Student: The target is a methylated-DNA--[protein]-cysteine S-methyltransferase, possibly one domain of it, from a family that repairs alkylated DNA. The binder is a nanobody, and both chains are numbered sequentially from their first residue.
Target sequence: MKSFQKKVLFLAKKIPRGKVATYGEIARILKTSPRAVGQALHANHCPIKIPCHRVVKSDGSLGGYSGGVRKKLELLKKEGIKIINGKIFNFKKYFKKLT
Starting nanobody: QVQLQESGGGLVQPGGSLRLSCAASGSTDNIFIMGWYRQDPGKGRELVALIFDDGFTIYAGSVKGRFTISRDNAKNTVYLEMSSLKPEDTAVYYCNAQRFDDDFDPYEFWGQGTQVTVSS

A model of the two together, with the target as the first chain:
């Protein structure tokens, strides 16, 4: 596993159950682009213990997931995150700043 | 098994400086992250600074510009240079190390902590 991918996964691990972070927040911390963060999360299967499903877009939409967007939606709803029409409702309630 | 030994804590006046050190021993191959957390009594541990095996650093906002983390991979040692110390920096400082296997199963290790007290 490449060093950049390990850093992205480490930050994703810090996201608590019932909260989300954005590709942009992780990109800011690692001084990279949100697209590069997305590639690191989605290009290979995310390790089972890492909550990659908790990384979403800043507009509240879910973005991609290695298990498919339907599975990502199910995982987030199971954690108590309210999603309406494919977007996280009241996004600020669930946002976790990682630093 | 990794053992972490902190040193360098103590009592210092506001505006002062301290240098913390933490040496790792035991099974130290592939330590990916080393860093420092701190804890006030009755509170959880909060991040202070992290350094990755390639030298990339992350700082808590409250210490950025005042603290510098560095790492000597050959000695498996991490340092925290603390300057412009404030009373709110008073805490027990814990060394932390993490390594990952190929399946990204993390192994996390903690030191016993060293007290830093900033008081006039």
């Amino acid at each position: 596993m490449k060093s950049f991918q390990k850093k992205v996964l480490f930050l994703a691990k810090k996201i608590p159950r019932g909260k989300v972070a954005t590709y942009g927040e992780i990109a800011r911390i690692l001084k990279t682009s949100p697209r590069a963060v997305g590639q690191a999360l989605h290009a290979n299967h995310c390790p089972i213990k890492i909550p990659c499903h908790r990384v979403v877009k800043s507009d509240g939409s879910l973005g991609g997931y290695s298990g498919g967007v339907r599975k990502k939606l199910e995982l987030l709803k199971k954690e108590g995150i309210k999603i309406i029409n494919g977007k996280i409702f009241n996004f600020k309630k669930y946002f976790k700043k990682l630093t | 098994q990794v053992q972490l030994q902190e040193s360098g804590g103590g009592l210092v006046q506001p505006g002062g400086s301290l240098r913390l050190s933490c040496a790792a021993s035991g099974s130290t191959d592939n330590i990916f992250i080393m860093g420092w957390y701190r804890q006030d009594p009755g509170k959880g541990r909060e991040l202070v600074a992290l350094i990755f095996d390639d030298g990339f650093t992350i700082y808590a906002g409250s210490v950025k510009g005042r603290f510098t983390i560095s790492r000597d991979n050959a000695k498996n040692t991490v340092y925290l240079e603390m300057s412009s110390l404030k009373p709110e920096d008073t805490a027990v400082y814990y060394c932390n190390a993490q390594r990952f296997d190929d399946d990204f199963d993390p192994y996390e290790f903690w030191g016993q902590g060293t007290q830093v007290t900033v008081s006039s």
How does the starting design sit?

Tutor: It covers a lysine-rich surface with a greasy patch at its centre, the target's Phe10. From the binder, Ile33, Leu50, Phe52 and Gln98 all touch Phe10. Binder Phe32 lies over the target's Lys6 and Lys7, and Phe56 covers Lys7, Leu30 and Lys31. Ile58 meets Ile29, while Phe104 fills a pocket lined by Met1, Lys6, Leu9, Pro47 and Ile50. Charge pairs come from binder Asp54 with Lys7 and Asp105 with Lys49. Pro106 touches Lys13. All of this is modelled: the structures and the binding outcomes alike are computer estimates from predicted interfaces, and nothing has been measured.

Student: Start at the edge, in CDR2. What does Ile58Val do?

Tutor: Ile58Val ranks lower than the starting design, which stays the reference. Val58 still touches the target's Ile29, as Ile58 did. The likely reason is size: valine is smaller and offers less greasy surface to Ile29.

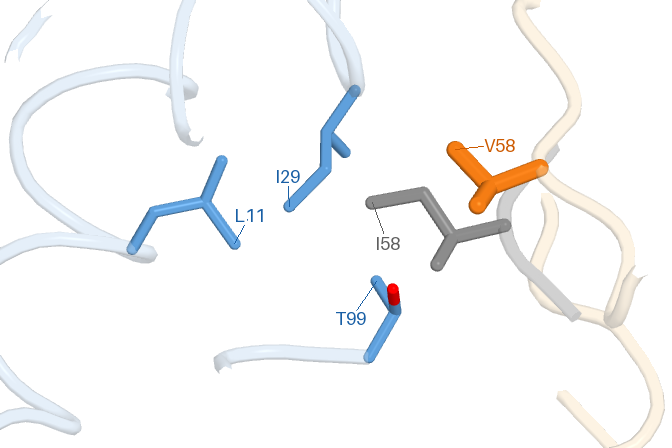
Ile58Val in close-up, with the old side chain gray, the new one orange, and the target's Leu11, Ile29 and Thr99 blue. The close-ups each come from a single predicted structure, whose polar contacts are dashed; only those that persist from model to model count as bonds in the text.

Student: Next, two aromatic swaps together: Phe32Trp/Phe52Tyr, in CDR1 and CDR2.

Tutor: Phe32Trp/Phe52Tyr is predicted to bind far worse, so the reference is unchanged. Phe32 covered the target's Lys6 and Lys7, and Phe52 covered Lys7 and Phe10. With both replaced, the model finds no binding position it can trust, so there are no new contacts to interpret. The pair alone can't say which substitution is to blame.

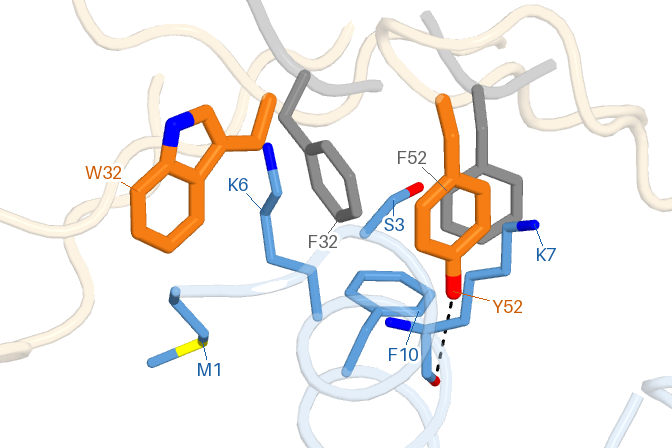
Phe32Trp/Phe52Tyr, with the target's Met1, Ser3, Lys6, Lys7 and Phe10.

Student: Then take Phe52Tyr by itself.

Tutor: Phe52Tyr alone underperforms the reference in silico, though less severely than the pair did. Tyr52 keeps the target's Lys7 but loses Phe10. The binder also shifts: Leu50 leaves Phe10 and Phe100 moves onto it. Perhaps tyrosine's polar hydroxyl suits the greasy Phe10 less well than plain phenylalanine.

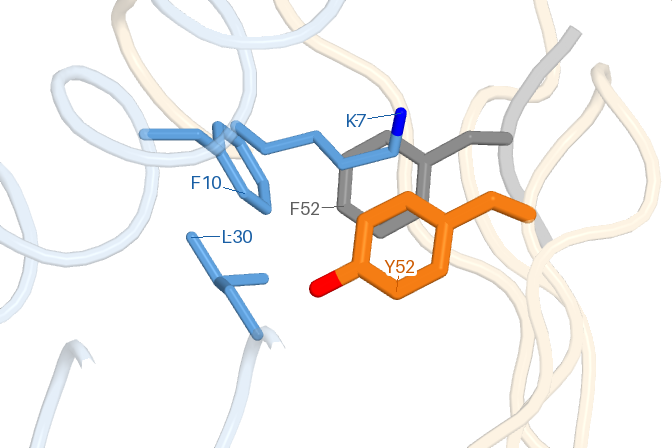
Phe52Tyr, with the target's Lys7, Phe10 and Leu30.

Student: What about a fully polar side chain there, Phe52Gln?

Tutor: Phe52Gln ranks far worse, and the reference stands. The confident placement disappears, and with it the contacts Phe52 made with the target's Lys7 and Phe10. Glutamine has neither the ring nor the greasy character of phenylalanine, which probably matters beside Phe10.

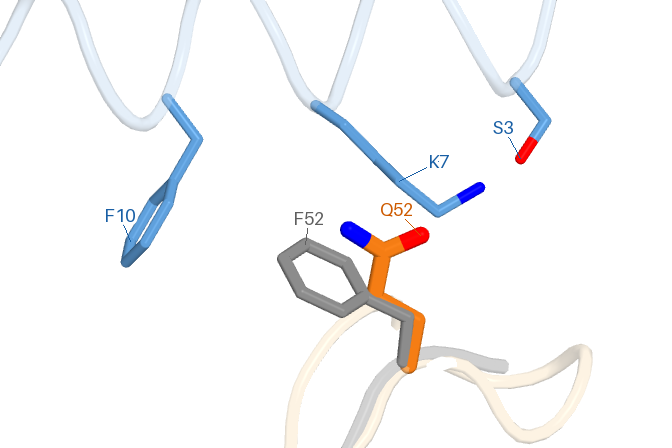
Phe52Gln laid onto the earlier design's pose, with the target's Ser3, Lys7 and Phe10.

Student: Now a pair in different loops: Tyr59Ile in CDR2 and Asp105Glu in CDR3.

Tutor: Tyr59Ile/Asp105Glu ranks about level with the reference, so it isn't carried forward. Tyr59 only grazed the target's Thr99, and Ile59 has no steady contact. Glu105 keeps both the touch and the salt bridge that Asp105 made with Lys49. That fits the chemistry, since both acids carry a negative charge.

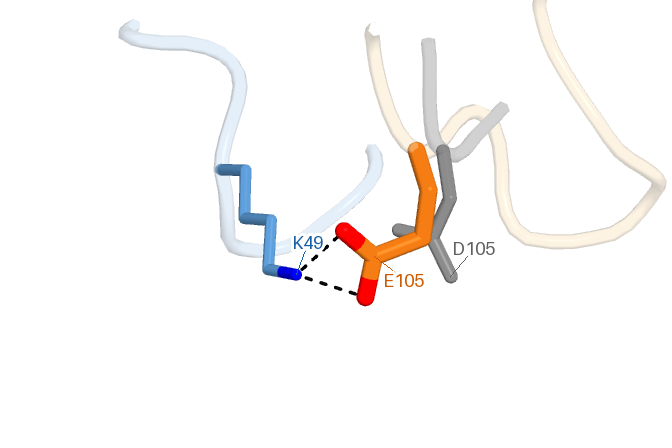
Asp105Glu, from the Tyr59Ile/Asp105Glu candidate, with the target's Lys49.

Student: Phe56 is another CDR2 aromatic. Does Phe56Gln behave like the change at 52?

Tutor: No. Phe56Gln comes out roughly equal to the reference, which remains in place. Phe56 lay across the target's Lys7, Leu30 and Lys31. Gln56 instead hydrogen-bonds to Lys7 and to the backbone of Leu30. The polar contacts seem to make up for the lost greasy ones.

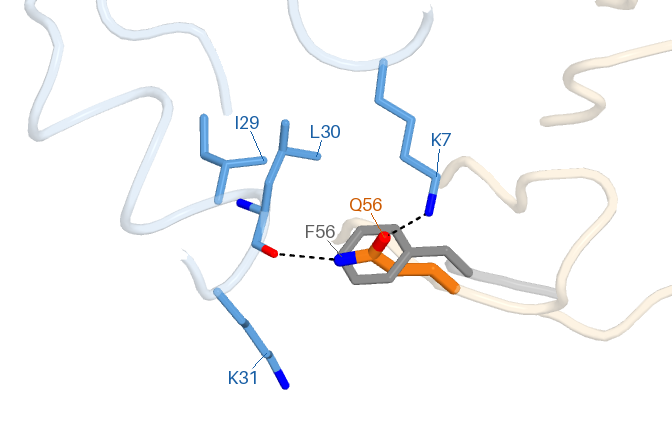
Phe56Gln, with the target's Lys7, Ile29, Leu30 and Lys31.

Student: Asp54 pairs with a lysine. What if it becomes aromatic, Asp54Tyr?

Tutor: Asp54Tyr is predicted to bind far worse; the reference holds. Asp54 formed a salt bridge with the target's Lys7, and the model no longer places the Tyr54 version with confidence. Tyrosine is bulkier and has no negative charge to offer Lys7, a plausible cause.

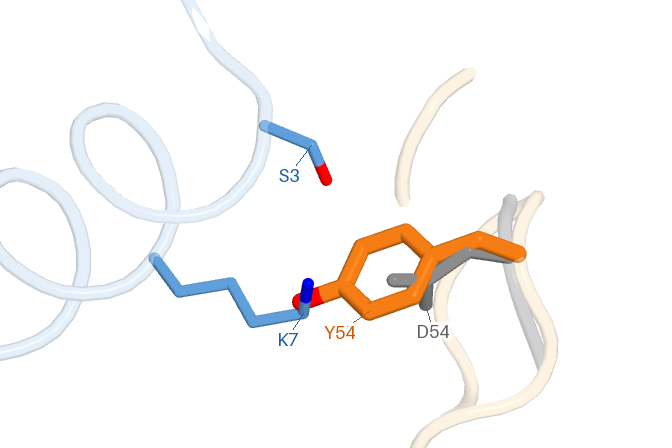
Asp54Tyr laid onto the earlier design's pose, with the target's Ser3 and Lys7.

Student: Asparagine is closer in size. Try Asp54Asn with Asp103Glu, in CDR3.

Tutor: Asp54Asn/Asp103Glu ranks worse than the reference. Asn54 gives up the salt bridge with the target's Lys7. Its side chain hydrogen-bonds to the backbone of Ile29, while its own backbone bonds to Lys31, which it also touches. Asp103 had merely brushed Pro47, whereas Glu103 makes a backbone hydrogen bond to Lys49. The binder shifts too: Phe32 trades Lys6 for Phe10 and Leu30, Phe52 trades Lys7 for Ile29, and Leu50 leaves Phe10. The lost charge at 54 may contribute, but the two substitutions can't be separated.

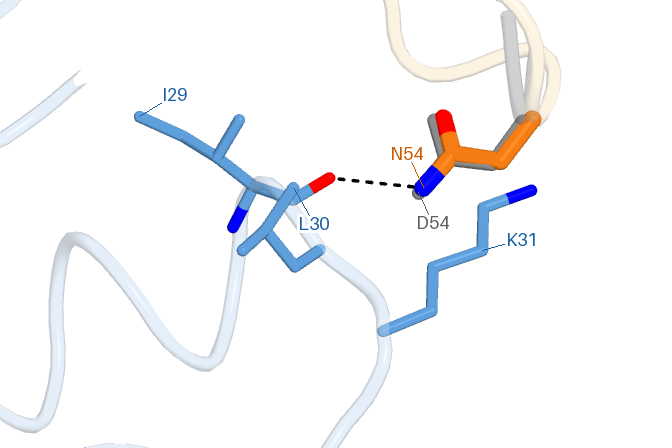
Asp54Asn, from the Asp54Asn/Asp103Glu candidate, with the old binder laid onto the new pose and the target's Ile29, Leu30 and Lys31.

Student: Over to CDR3 for Pro106Asp.

Tutor: Pro106Asp outperforms the reference in silico and becomes the new reference. Pro106 only touched the target's Lys13; Asp106 keeps that touch and adds salt bridges with Lys13 and Lys14. The binder resettles: Phe32 reaches Phe10, Gln98 hydrogen-bonds to Lys14 and the backbone of Phe100 bonds to Lys6, while Leu50 and Phe52 leave Phe10 and Phe104 leaves Lys6. A negative charge facing two lysines is the simplest explanation.

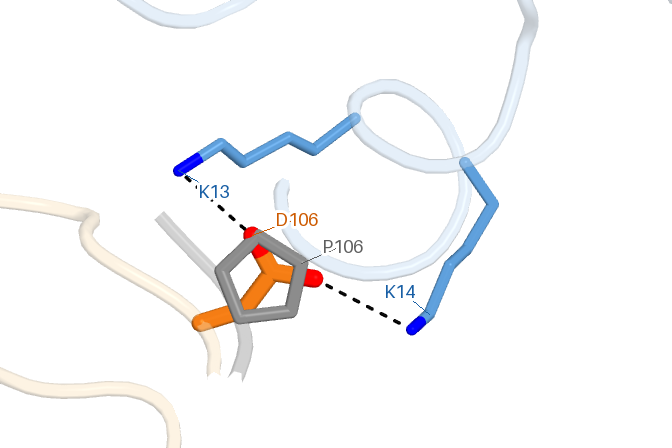
Pro106Asp, with the old binder laid onto the new pose and the target's Lys13 and Lys14.

Student: On that new reference, go back to 58 with something large: Ile58Trp.

Tutor: Ile58Trp ranks about the same, so Pro106Asp remains the reference. Ile58 now just grazes the target's Ile29, whereas Trp58 covers Ile29 and Thr99. The added contact brings no predicted gain, and the contacts don't show why.

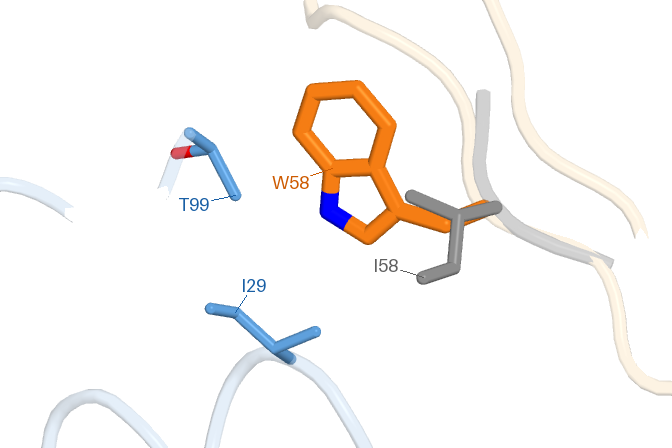
Ile58Trp, with the target's Ile29 and Thr99.

Student: Does 106 really need the charge? Consider Asp106Met.

Tutor: Asp106Met is predicted to bind worse, and the reference stays. Met106 touches the target's Phe10 and Lys13 but loses the salt bridges with Lys13 and Lys14. As the binder shifts, Leu50 returns to Phe10, Phe32 leaves it, and the hydrogen bonds from Gln98 to Lys14 and from the Phe100 backbone to Lys6 vanish. Greasy contact apparently doesn't replace the charge here.

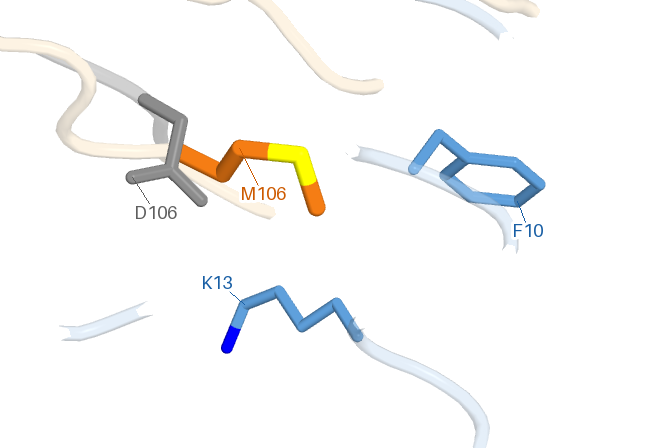
Asp106Met, with the old binder laid onto the new pose and the target's Phe10 and Lys13.

Student: Keep the charge but lengthen the side chain, alongside a second change: Asp103Tyr/Asp106Glu.

Tutor: Asp103Tyr/Asp106Glu ranks lower than the reference. Glu106 still touches and pairs with the target's Lys13 but drops Lys14. Asp103 had a backbone hydrogen bond to Lys49, and Tyr103 has no steady contact. Elsewhere, Leu50 gains Phe10 and Phe104 gains Lys6, while Phe32 leaves Phe10 and the bonds from Gln98 to Lys14 and the Phe100 backbone to Lys6 are lost. Losing a negative charge at 103 may hurt near so many lysines, but the pair leaves each share unknown.

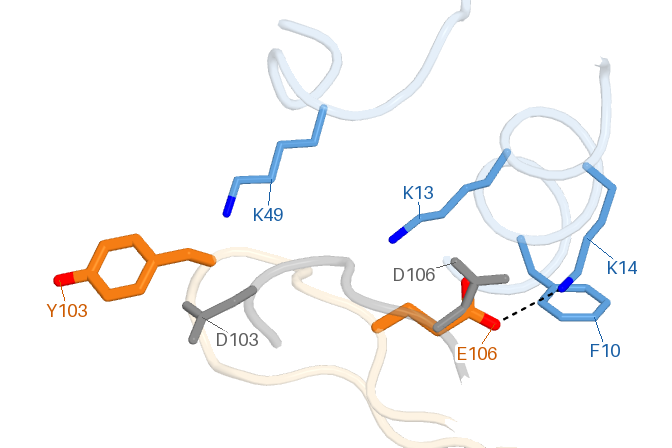
Asp103Tyr/Asp106Glu, with the target's Phe10, Lys13, Lys14 and Lys49.

Student: Another pair, both to smaller residues: Ile33Val in CDR1 and Tyr107Ser in CDR3.

Tutor: Ile33Val/Tyr107Ser ranks higher and becomes the reference. Val33 touches the target's Phe10 just as Ile33 did, and neither Tyr107 nor Ser107 has a steady contact. Around them, Phe52 regains Phe10 and Asp102 forms a salt bridge with Lys6, while Asp106 loses its pairing with Lys14. The contacts at the two changed positions don't explain the gain, and it can't be credited to either one.

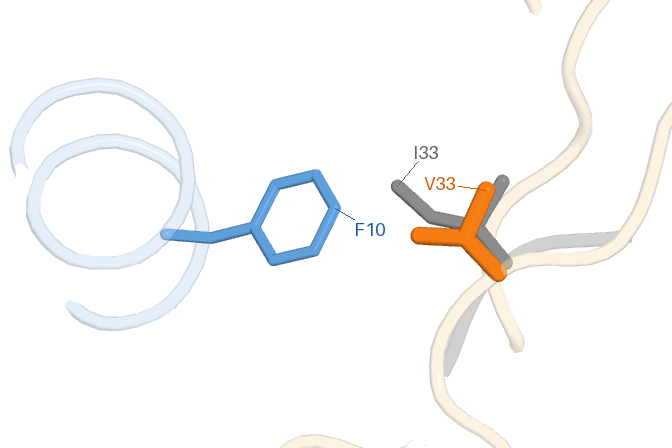
Ile33Val, from the Ile33Val/Tyr107Ser candidate, with the target's Phe10.

Student: Arg99 is a positive residue in CDR3. What about Arg99Lys?

Tutor: Arg99Lys makes essentially no difference to the ranking, so the reference is kept. Neither side chain has a steady contact with the target, and both are positively charged, so a flat result is unsurprising.

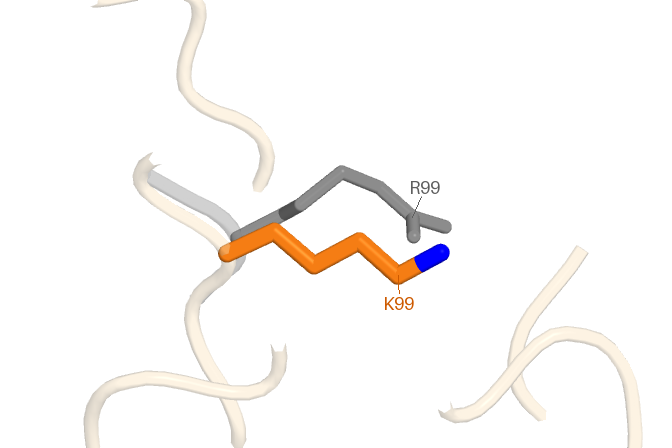
Arg99Lys, with no target residue close enough to be drawn.

Student: Phe32 lies among lysines. Wouldn't an acid suit it, as in Phe32Glu?

Tutor: Phe32Glu ranks worse than the reference, despite the appealing charge. Phe32 covers the target's Lys6, Lys7 and Phe10; Glu32 touches only Lys6, with a salt bridge. Leu50 gains Phe10, but Gln98 loses Lys14, and Phe100 loses its backbone bond to Lys6 and its contact with Leu9. One charge pair probably can't replace the broad greasy ring.

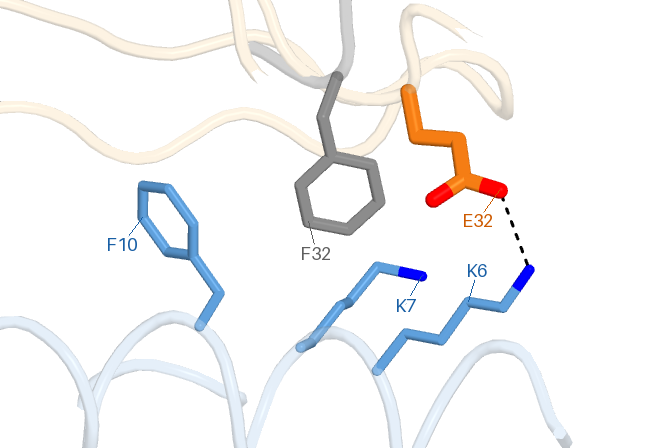
Phe32Glu, with the target's Lys6, Lys7 and Phe10.

Student: And an acid at 98, Gln98Asp?

Tutor: Gln98Asp is predicted to bind better and becomes the reference. Asp98 still touches the target's Phe10 but loses the hydrogen bond Gln98 made to Lys14. Glu108 now forms a salt bridge with Lys14, and Leu50 gains Phe10. In exchange, Asp102 loses Lys6, the Asp103 backbone loses Lys49, and Phe104 loses Lys49. The extra negative charge may suit this lysine-rich surface, although Asp98 itself shows no salt bridge.

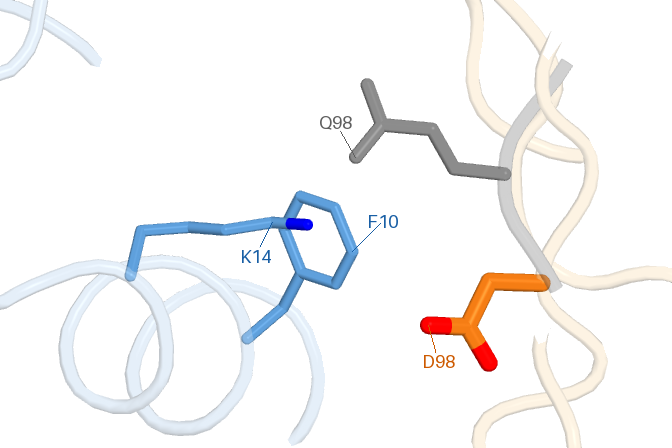
Gln98Asp, with the target's Phe10 and Lys14.

Student: So which design is the overall best?

Tutor: The one carrying Ile33Val, Gln98Asp, Pro106Asp and Tyr107Ser, which is predicted to bind far better than the start.
Final nanobody: QVQLQESGGGLVQPGGSLRLSCAASGSTDNIFVMGWYRQDPGKGRELVALIFDDGFTIYAGSVKGRFTISRDNAKNTVYLEMSSLKPEDTAVYYCNADRFDDDFDDSEFWGQGTQVTVSS

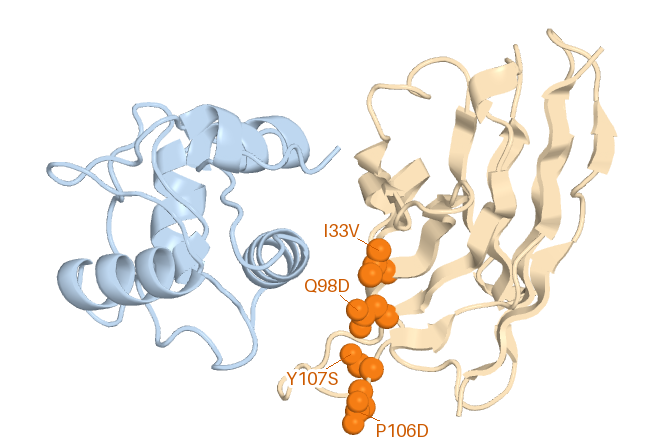
The whole final complex, with the target pale blue, the binder pale orange, and the side chains that differ from the start shown as orange spheres.

Student: What does this target want from a binder?

Tutor: The predictions favor greasy side chains around the target's Phe10, ringed by acids facing its lysines. Binder position 52 wants phenylalanine: tyrosine ranks worse and glutamine far worse. Position 32 also favors phenylalanine over glutamate; tryptophan was tried only alongside Phe52Tyr, so its own effect is uncertain. Phe100 and Phe104 make many contacts in the final model, but neither was varied.

Among the charges, keep aspartate at 54, facing Lys7. Tyrosine there ranks far worse, and asparagine fared worse in a pair. At 105, either acid seems to serve Lys49. At 106, aspartate beats proline and methionine, though it has no confident contact in the final model; glutamate's value is unclear because it came with Asp103Tyr. Aspartate is also favored at 98.

Some positions are more forgiving. Glutamine matches phenylalanine at 56, tryptophan matches isoleucine at 58 while valine falls short, and 99 tolerates arginine or lysine. Valine at 33 and serine at 107 helped only as a pair. What to avoid is polarity at 52, loss of the acid at 54 or 106, and the assumption that an acid helps beside every lysine, since position 32 says otherwise.